The target, CIC11C00000002509 from [Candida] intermedia: MDAASVRVNSTTLREFAGRIVRVVGKVESFDGASELARLNAGGPVDVLVPPGSHLEEGKIYEIIGKASVSDFKINAYSMLEVSDNTNLDVANKLATYVQKVPELFYST

The starting design, a 74-residue minibinder: MKKVKTLEELIKEFIEFIRKSEFKPEVIRPYRRFIKIIKEEINPEEEELARLMIEDIKKKASRFASINAKKKRR

Computed backbone of the complex, before any changes:
Amino acid sequence: MDAASVRVNSTTLREFAGRIVRVVGKVESFDGASELARLNAGGPVDVLVPPGSHLEEGKIYEIIGKASVSDFKINAYSMLEVSDNTNLDVANKLATYVQKVPELFYST
Amino acid sequence: MKKVKTLEELIKEFIEFIRKSEFKPEVIRPYRRFIKIIKEEINPEEEELARLMIEDIKKKASRFASINAKKKRR
Repeated sequence: MDAASVRVNSTTLREFAGRIVRVVGKVESFDGASELARLNAGGPVDVLVPPGSHLEEGKIYEIIGKASVSDFKINAYSMLEVSDNTNLDVANKLATYVQKVPELFYST
Repeated sequence: MKKVKTLEELIKEFIEFIRKSEFKPEVIRPYRRFIKIIKEEINPEEEELARLMIEDIKKKASRFASINAKKKRR
């Protein structure tokens, strides 16, 4: 289901546990053994990538996945590398402001 | 010379886009609230943020416009 994903950052993610979320962040680390990436999106965000996938440290990605209700890790199903010039401050603010008009950003 | 659109220009274009979509008044209310937030809460120098928000909403509004066009029979 690729209906409206909820734009989140580190500070808003918990409120959308169990939902399909979209986050833009810079990869700070990737552990291939556990397939776990730590991104910076206004703070730490943990992303589990599909088996056999990897995220490059220092690169910026747009991640779409399901936020876990138990540990708030994002089980990613879409990972798109975006330009290194992407404005992370804007992306973080976007995640905050979309909460003010949920009927336009989150509705079906 | 390439120009960067100002926040005011972006808002004006978005309002015209919504007007051309011919949404019913009750459908327009959330869009008016969004425009108010853009004008009042977003720094005028953050045109990139406003552009991204408008682009997201335009995608969704285009789906509504398509649905409204199918229902708009005369």

The site is a largely helical stretch of the target, where Val90, Leu94, Tyr97, Val101, Leu104 and Phe105 form a hydrophobic surface bordered by the charges of Arg7, Lys93, Lys100 and Glu103. The binder covers it with its second and third helices and the loop between them.

All structures and outcomes here are computed predictions, untested in the laboratory. Each mutant edits binder residues in the working design, meaning the best so far, and is compared with it.

## Mutant 1

Glutamate in place of Asp56, asparagine in place of Lys60 and glutamate in place of Ile67 make a far better predicted binder. Glu56 keeps the salt bridge to target Arg7 and, being longer, also lies against it. Asn60 hydrogen-bonds to the target backbone at Leu104 and Phe105, where lysine bonded only to Phe105, while Glu67 grazes target Ser107. Any of these could contribute, and all three enter the working design.

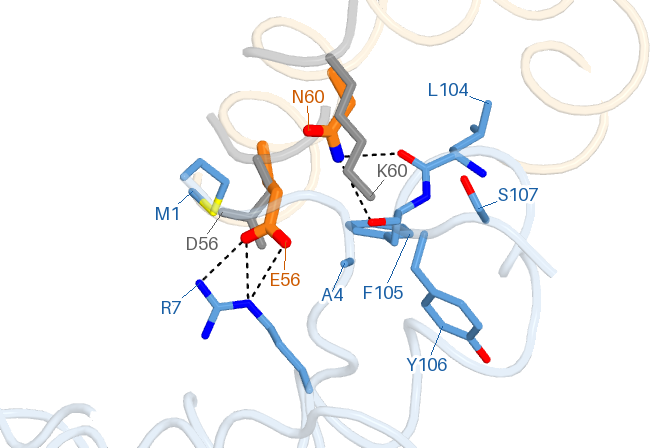
Asn60 and Glu56 near target Arg7, Leu104 and Phe105, with old side chains gray, new ones orange and target residues blue. Here and below, any dashes link polar atoms that lie close in one sampled model; the description keeps to bonds found in a majority of the models.

## Mutant 2

With leucine in place of both Pro30 and Phe34, and arginine in place of Lys70, predicted binding is much weaker. Leu30 adds contact with target Val101, Leu34 still meets target Val101 and Leu104, and position 70 stays off the interface. The contacts leave the loss unexplained, though leucine may fill the ring's space poorly.

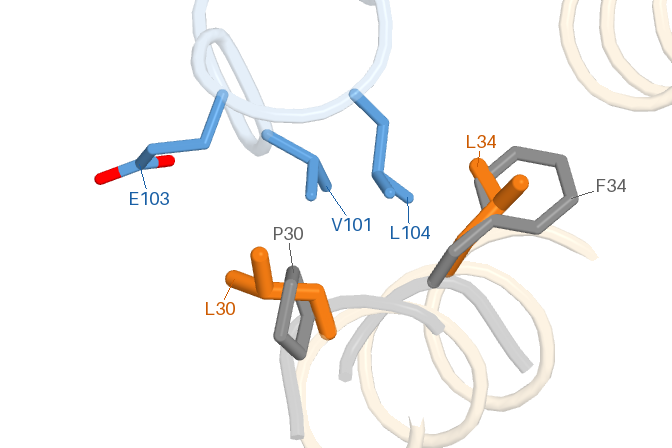
Leu30 and Leu34 beside target Val101, Glu103 and Leu104.

## Mutant 3

Serine in place of Pro30, lysine in place of Arg33 and leucine in place of Glu46 are together expected to hurt. Position 33 loses its salt bridge to target Glu103, as does position 46 to target Lys93. New hydrogen bonds, from Ser30 to target Glu103 and from Lys33 to the backbone of target Lys100, apparently fail to compensate.

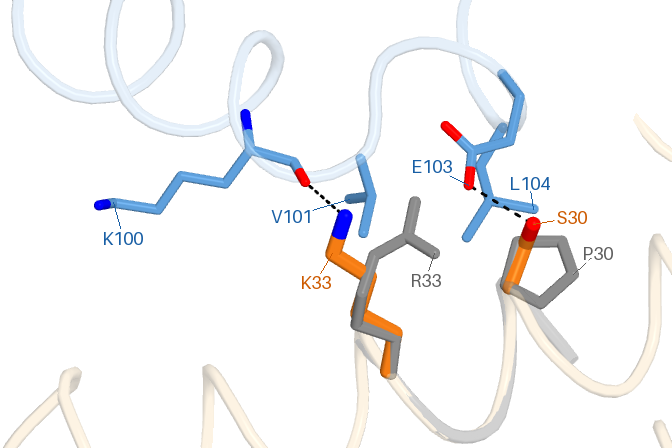
Ser30 and Lys33 with target Lys100, Val101, Glu103 and Leu104.

## Mutant 4

Arginine in place of Glu41, leucine in place of Ile57 and glutamate in place of Phe64 give a far poorer predicted binder. No reliable bound arrangement emerges, so only the old contacts offer clues. Arginine would confront target Lys100 with like charge, and the ring that rested on target Glu103, Leu104 and Tyr106 becomes an acid.

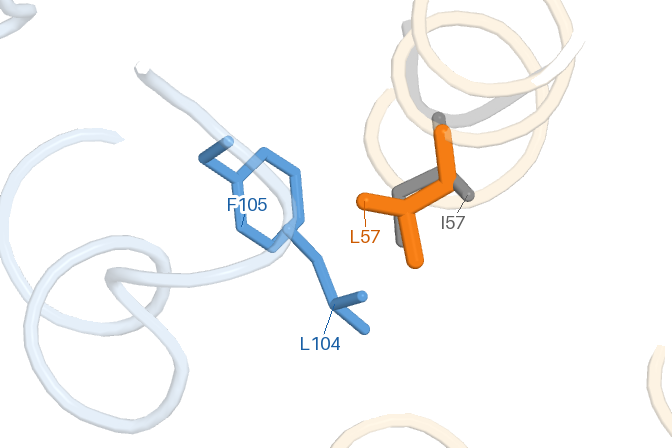
Leucine in place of Ile57, with target Leu104 and Phe105.

## Mutant 5

The mutant with tyrosine in place of Arg33, arginine in place of Glu46 and methionine in place of Leu49 is far inferior by the score. Its placement on the target is uncertain. Plausibly it forfeits the salt bridges to target Glu103 and Lys93 and disturbs the fit of position 49 among target Val90, Lys93, Leu94 and Tyr97.

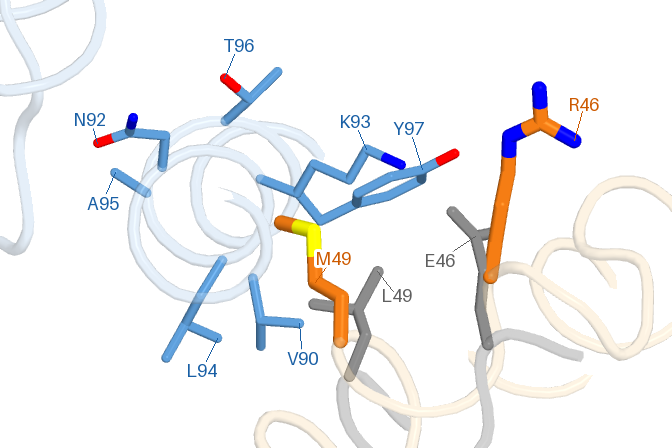
Met49 and Arg46, overlaid on the earlier design's pose, near target Val90, Lys93, Leu94 and Tyr97.

## Mutant 6

Leucine in place of both Tyr31 and Glu56, with phenylalanine in place of Ile57, weakens predicted binding. Positions 31 and 57 keep their partners, but Leu56 loses target Arg7, whose charge it cannot complement. Binder Met53 also leaves target Phe105 and Asn60 drops its bond to target Leu104, perhaps displaced by the bulkier Phe57.

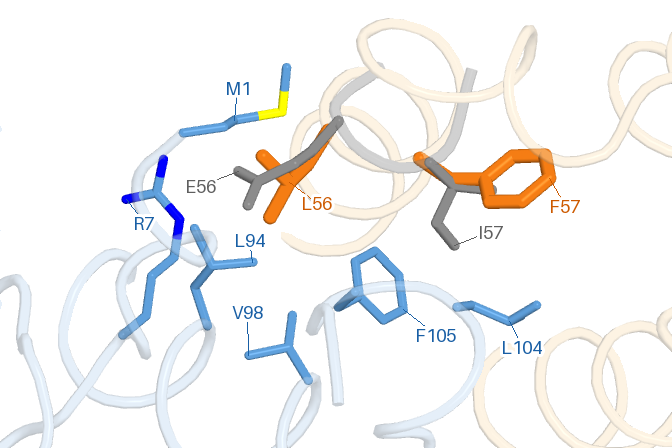
Leu56 and Phe57 near target Arg7, Leu104 and Phe105.

## Mutant 7

Methionine in place of Leu52 and leucine in place of Glu56 yield a poorer predicted binder. Hydrophobic contact actually grows: Met52 settles against target Val90 and Leu94, and Leu56 against target Leu94 and Phe105. The salt bridge to target Arg7 is again missing, which suggests it is worth more than the added packing.

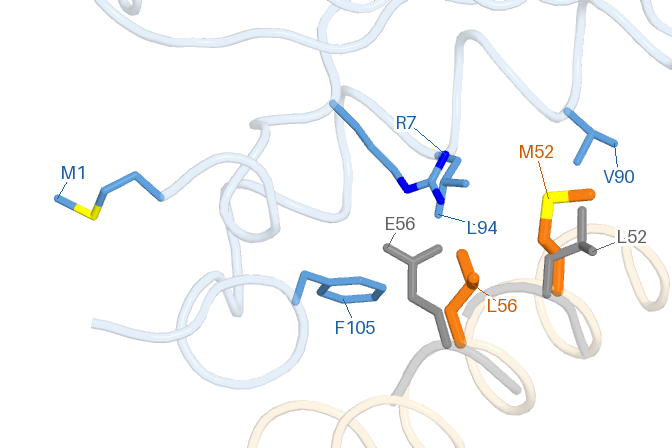
Leu56 and Met52 with target Arg7, Val90, Leu94 and Phe105.

## Mutant 8

Arginine in place of Lys20, leucine in place of Phe34 and aspartate in place of Glu46 are expected to hurt greatly. Position 20 has no lasting target contact, Asp46 still pairs with target Lys93, and Leu34 keeps its neighbors, although binder Met53 loses target Leu94. The missing ring at 34, shared with mutant 2, is a suspect.

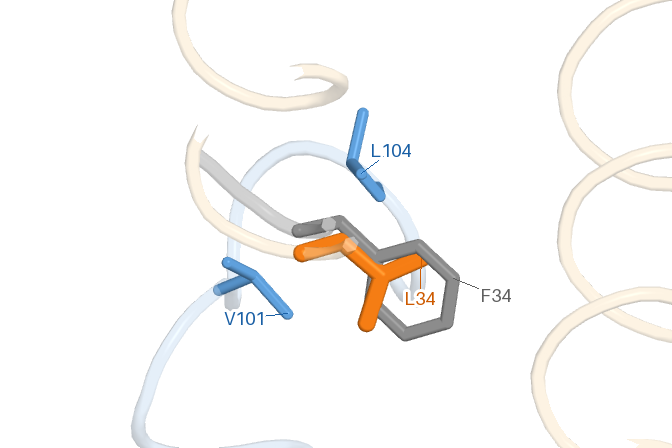
Leucine in place of Phe34, beside target Val101 and Leu104.

## Mutant 9

With isoleucine in place of Phe34 and leucine in place of Ile57, the design is expected to be a much weaker binder. Both positions retain their partners, yet target Phe105 loses its contact with binder Met53 and its hydrogen bond from binder Asn60. Since both edits preserve hydrophobic character, side-chain shape seems to matter.

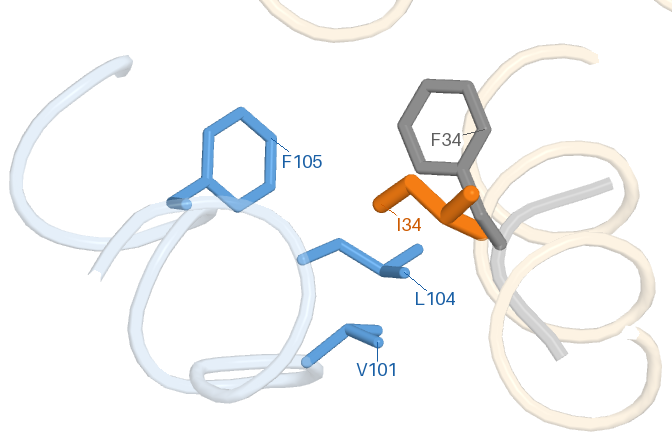
Isoleucine in place of Phe34, with target Val101, Leu104 and Phe105.

## Mutant 10

Leucine in place of Phe34, lysine in place of Glu41 and arginine in place of Glu56 leave predicted binding far weaker. The complex cannot be modelled with confidence. Besides removing the ring, the edits reverse the charges that paired with target Lys100 and Arg7, probably turning attraction into repulsion.

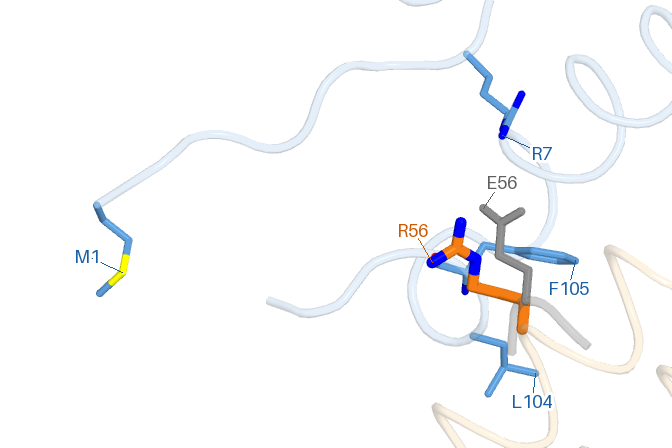
Arginine in place of Glu56, with target Arg7 and Phe105.

## Mutant 11

Leucine in place of Pro30 and valine in place of Phe64 are expected to help. Leu30 touches target Glu103 and Leu104, as proline did. The smaller Val64 keeps only target Leu104, while binder Arg63 now meets target Tyr106. Leucine may suit the helix better, or valine may make room for Arg63. Both edits join the working design.

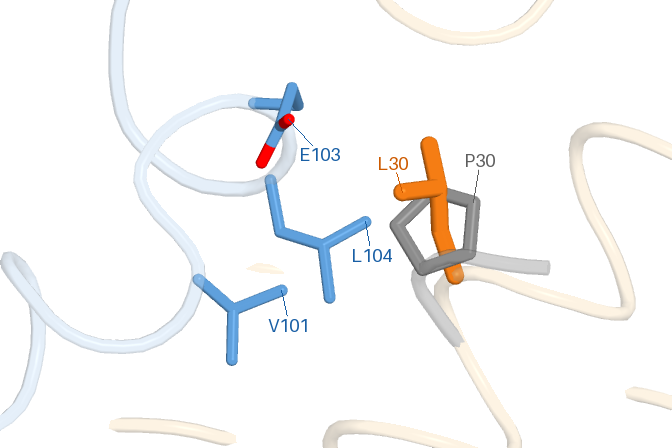
Leucine in place of Pro30, near target Val101, Glu103 and Leu104.

## Mutant 12

Tryptophan in place of Leu30 and aspartate in place of Glu56 produce a mutant that is inferior by the score. Trp30 finds no new partner for its bulk. Asp56 preserves the salt bridge but no longer nestles against target Met1 and Arg7, hinting that reach matters as well as charge.

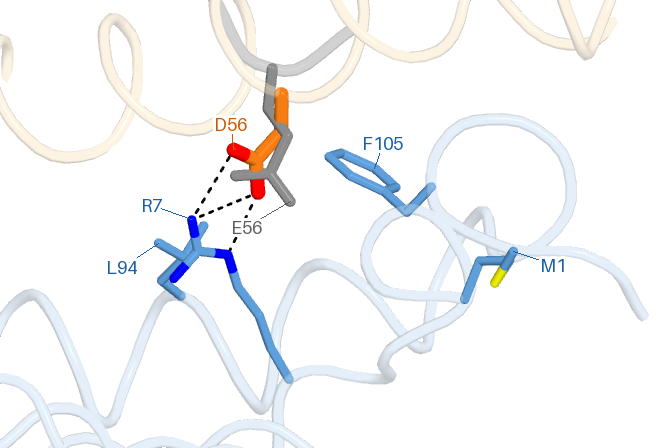
Aspartate in place of Glu56, with target Met1, Arg7 and Phe105.

## Mutant 13

With glycine in place of Lys2, valine in place of Ile37 and leucine in place of Met53, predicted binding is stronger. Gly2 lies off the interface, Val37 keeps target Tyr97 and Lys100, and Leu53 keeps target Leu94, Tyr97 and Phe105. The helices may seat more snugly, since binder Leu30 and Phe34 gain target Val101, and Phe34 also reaches target Phe105. This becomes the working design.

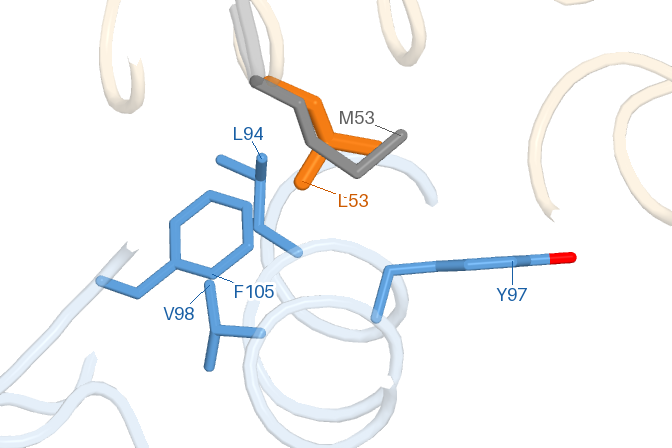
Leucine in place of Met53, among target Leu94, Tyr97, Val98 and Phe105.

## Mutant 14

Proline in place of Lys3 and alanine in place of Ile57 make a poorer predicted binder. Position 3 does not engage the target. Ala57 still touches target Phe105 but falls short of Leu104, and new polar contacts elsewhere apparently cannot replace the lost packing.

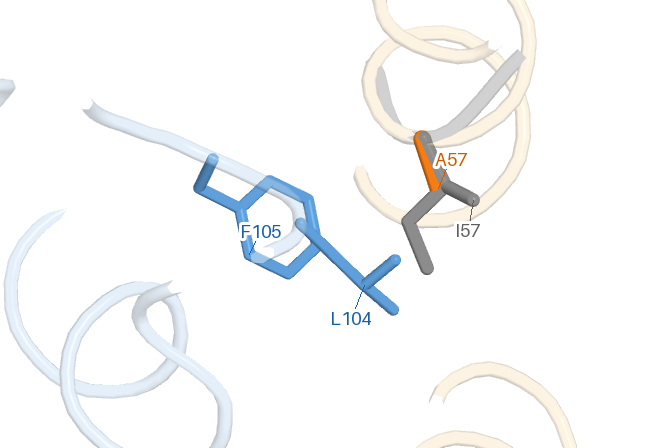
Alanine in place of Ile57, beside target Leu104 and Phe105.

## Mutant 15

Valine in place of Ile42, again with alanine in place of Ile57, is expected to hurt severely. Ala57 once more loses target Leu104, while Val42 stays on target Tyr97. Trimming a second hydrophobic side chain may compound the loss, though the contacts do not explain its size.

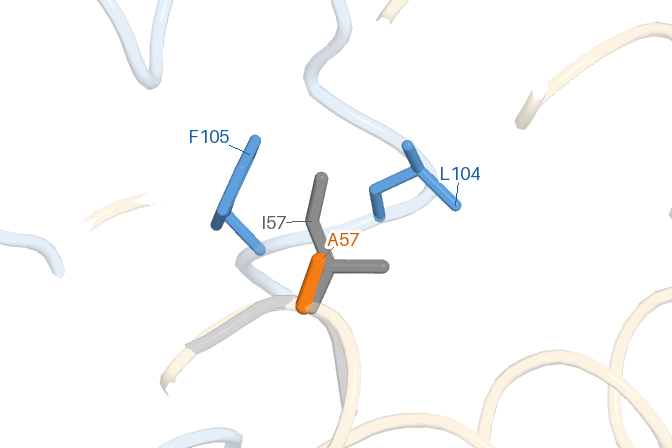
Alanine in place of Ile57, with target Leu104 and Phe105.

## Mutant 16

Given proline in place of Lys3, leucine in place of Phe34 and asparagine in place of Arg73, the design is expected to be a weaker binder. Of these positions only 34 contacts the target, where leucine retains Val101, Leu104 and Phe105 but misses Tyr97. This again suggests a role for the larger ring.

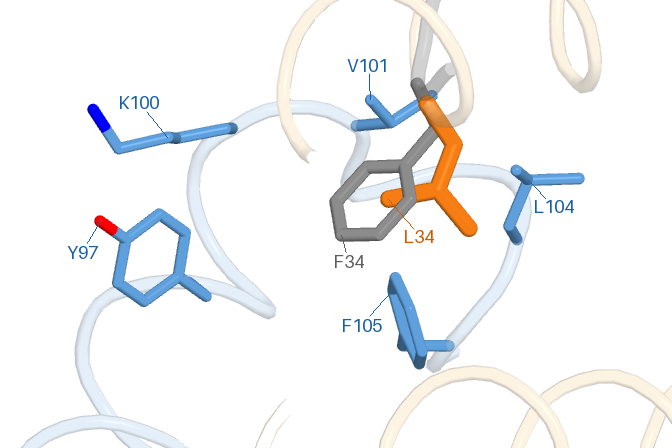
Leucine in place of Phe34, among target Tyr97, Val101, Leu104 and Phe105.

## Mutant 17

Phenylalanine in place of Arg33 and tryptophan in place of Glu56 make predicted binding much weaker. No dependable binding geometry results. Arg33 had rested on target Val101 and Glu56 had paired with target Arg7; tryptophan cannot supply that charge, and either ring might crowd the interface.

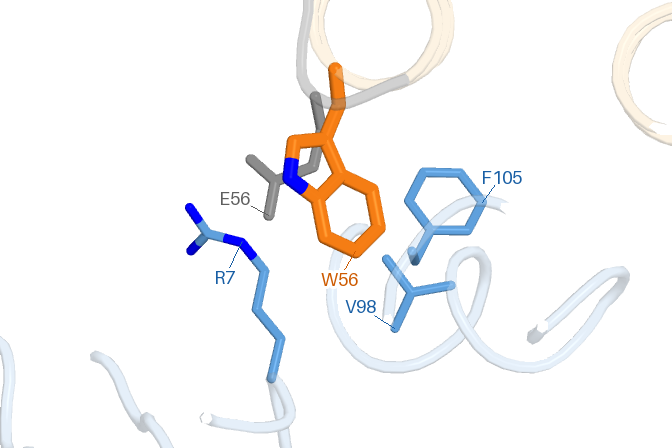
Trp56, overlaid on the earlier design's pose, near target Arg7, Val98 and Phe105.

## Mutant 18

Alanine in place of Arg29, leucine in place of Ala61 and arginine in place of Lys70 give a far poorer predicted binder. None of these positions steadily touches the target before or after, although binder Phe34 loses target Val101. The cause may be indirect, such as Leu61 disturbing the binder's own packing.

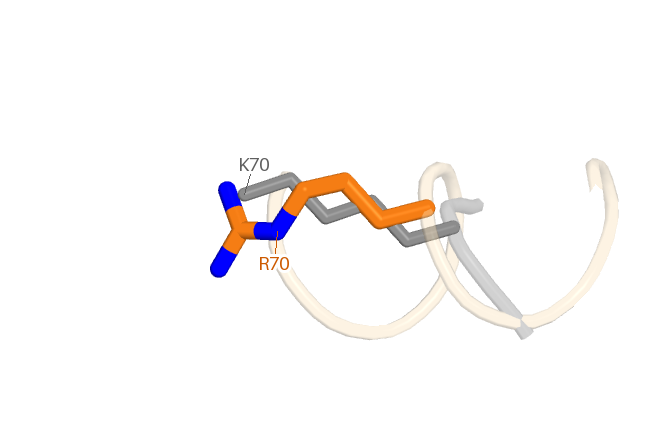
Arginine in place of Lys70, with no target residue close enough to draw.

## The resulting design

Mutant 13 is the best overall and a far better predicted binder than the start. It carries Gly2, Leu30, Val37, Leu53, Glu56, Asn60, Val64 and Glu67, and its interface is modelled with confidence.

Its sequence: MGKVKTLEELIKEFIEFIRKSEFKPEVIRLYRRFIKVIKEEINPEEEELARLLIEEIKKNASRVASENAKKKRR

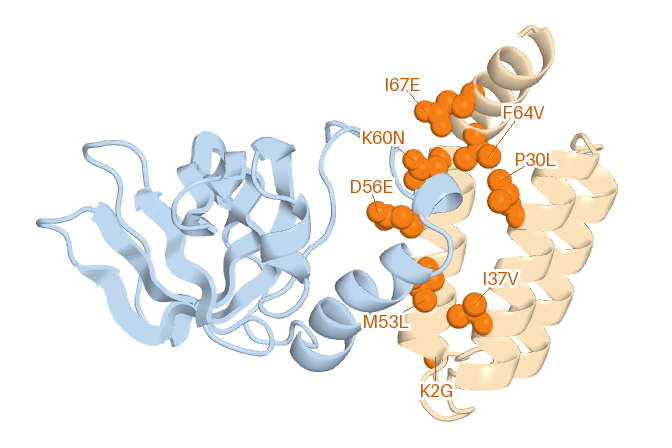
The final complex, with the target pale blue, the binder pale orange and side chains changed from the start as orange spheres.

Because the edits come in groups, preferences at single positions are inferences. The predictions favor a closely fitted hydrophobic center: phenylalanine at binder position 34 and isoleucine at 57 over target Leu104 and Phe105, and leucines at 49 and 53 over target Leu94 and Tyr97. Moderate aliphatic side chains at 30, 37, 42 and 64 complete the surface.

At the rim, they favor glutamates at binder positions 41, 46 and 56, facing target Lys100, Lys93 and Arg7 respectively, and polar residues at 60, 63 and 67 along the target's C-terminal end. They disfavor removing or reversing those acidic charges, exchanging the ring at 34 for an aliphatic chain, reshaping 57, and introducing large aromatics at 30, 33 or 56.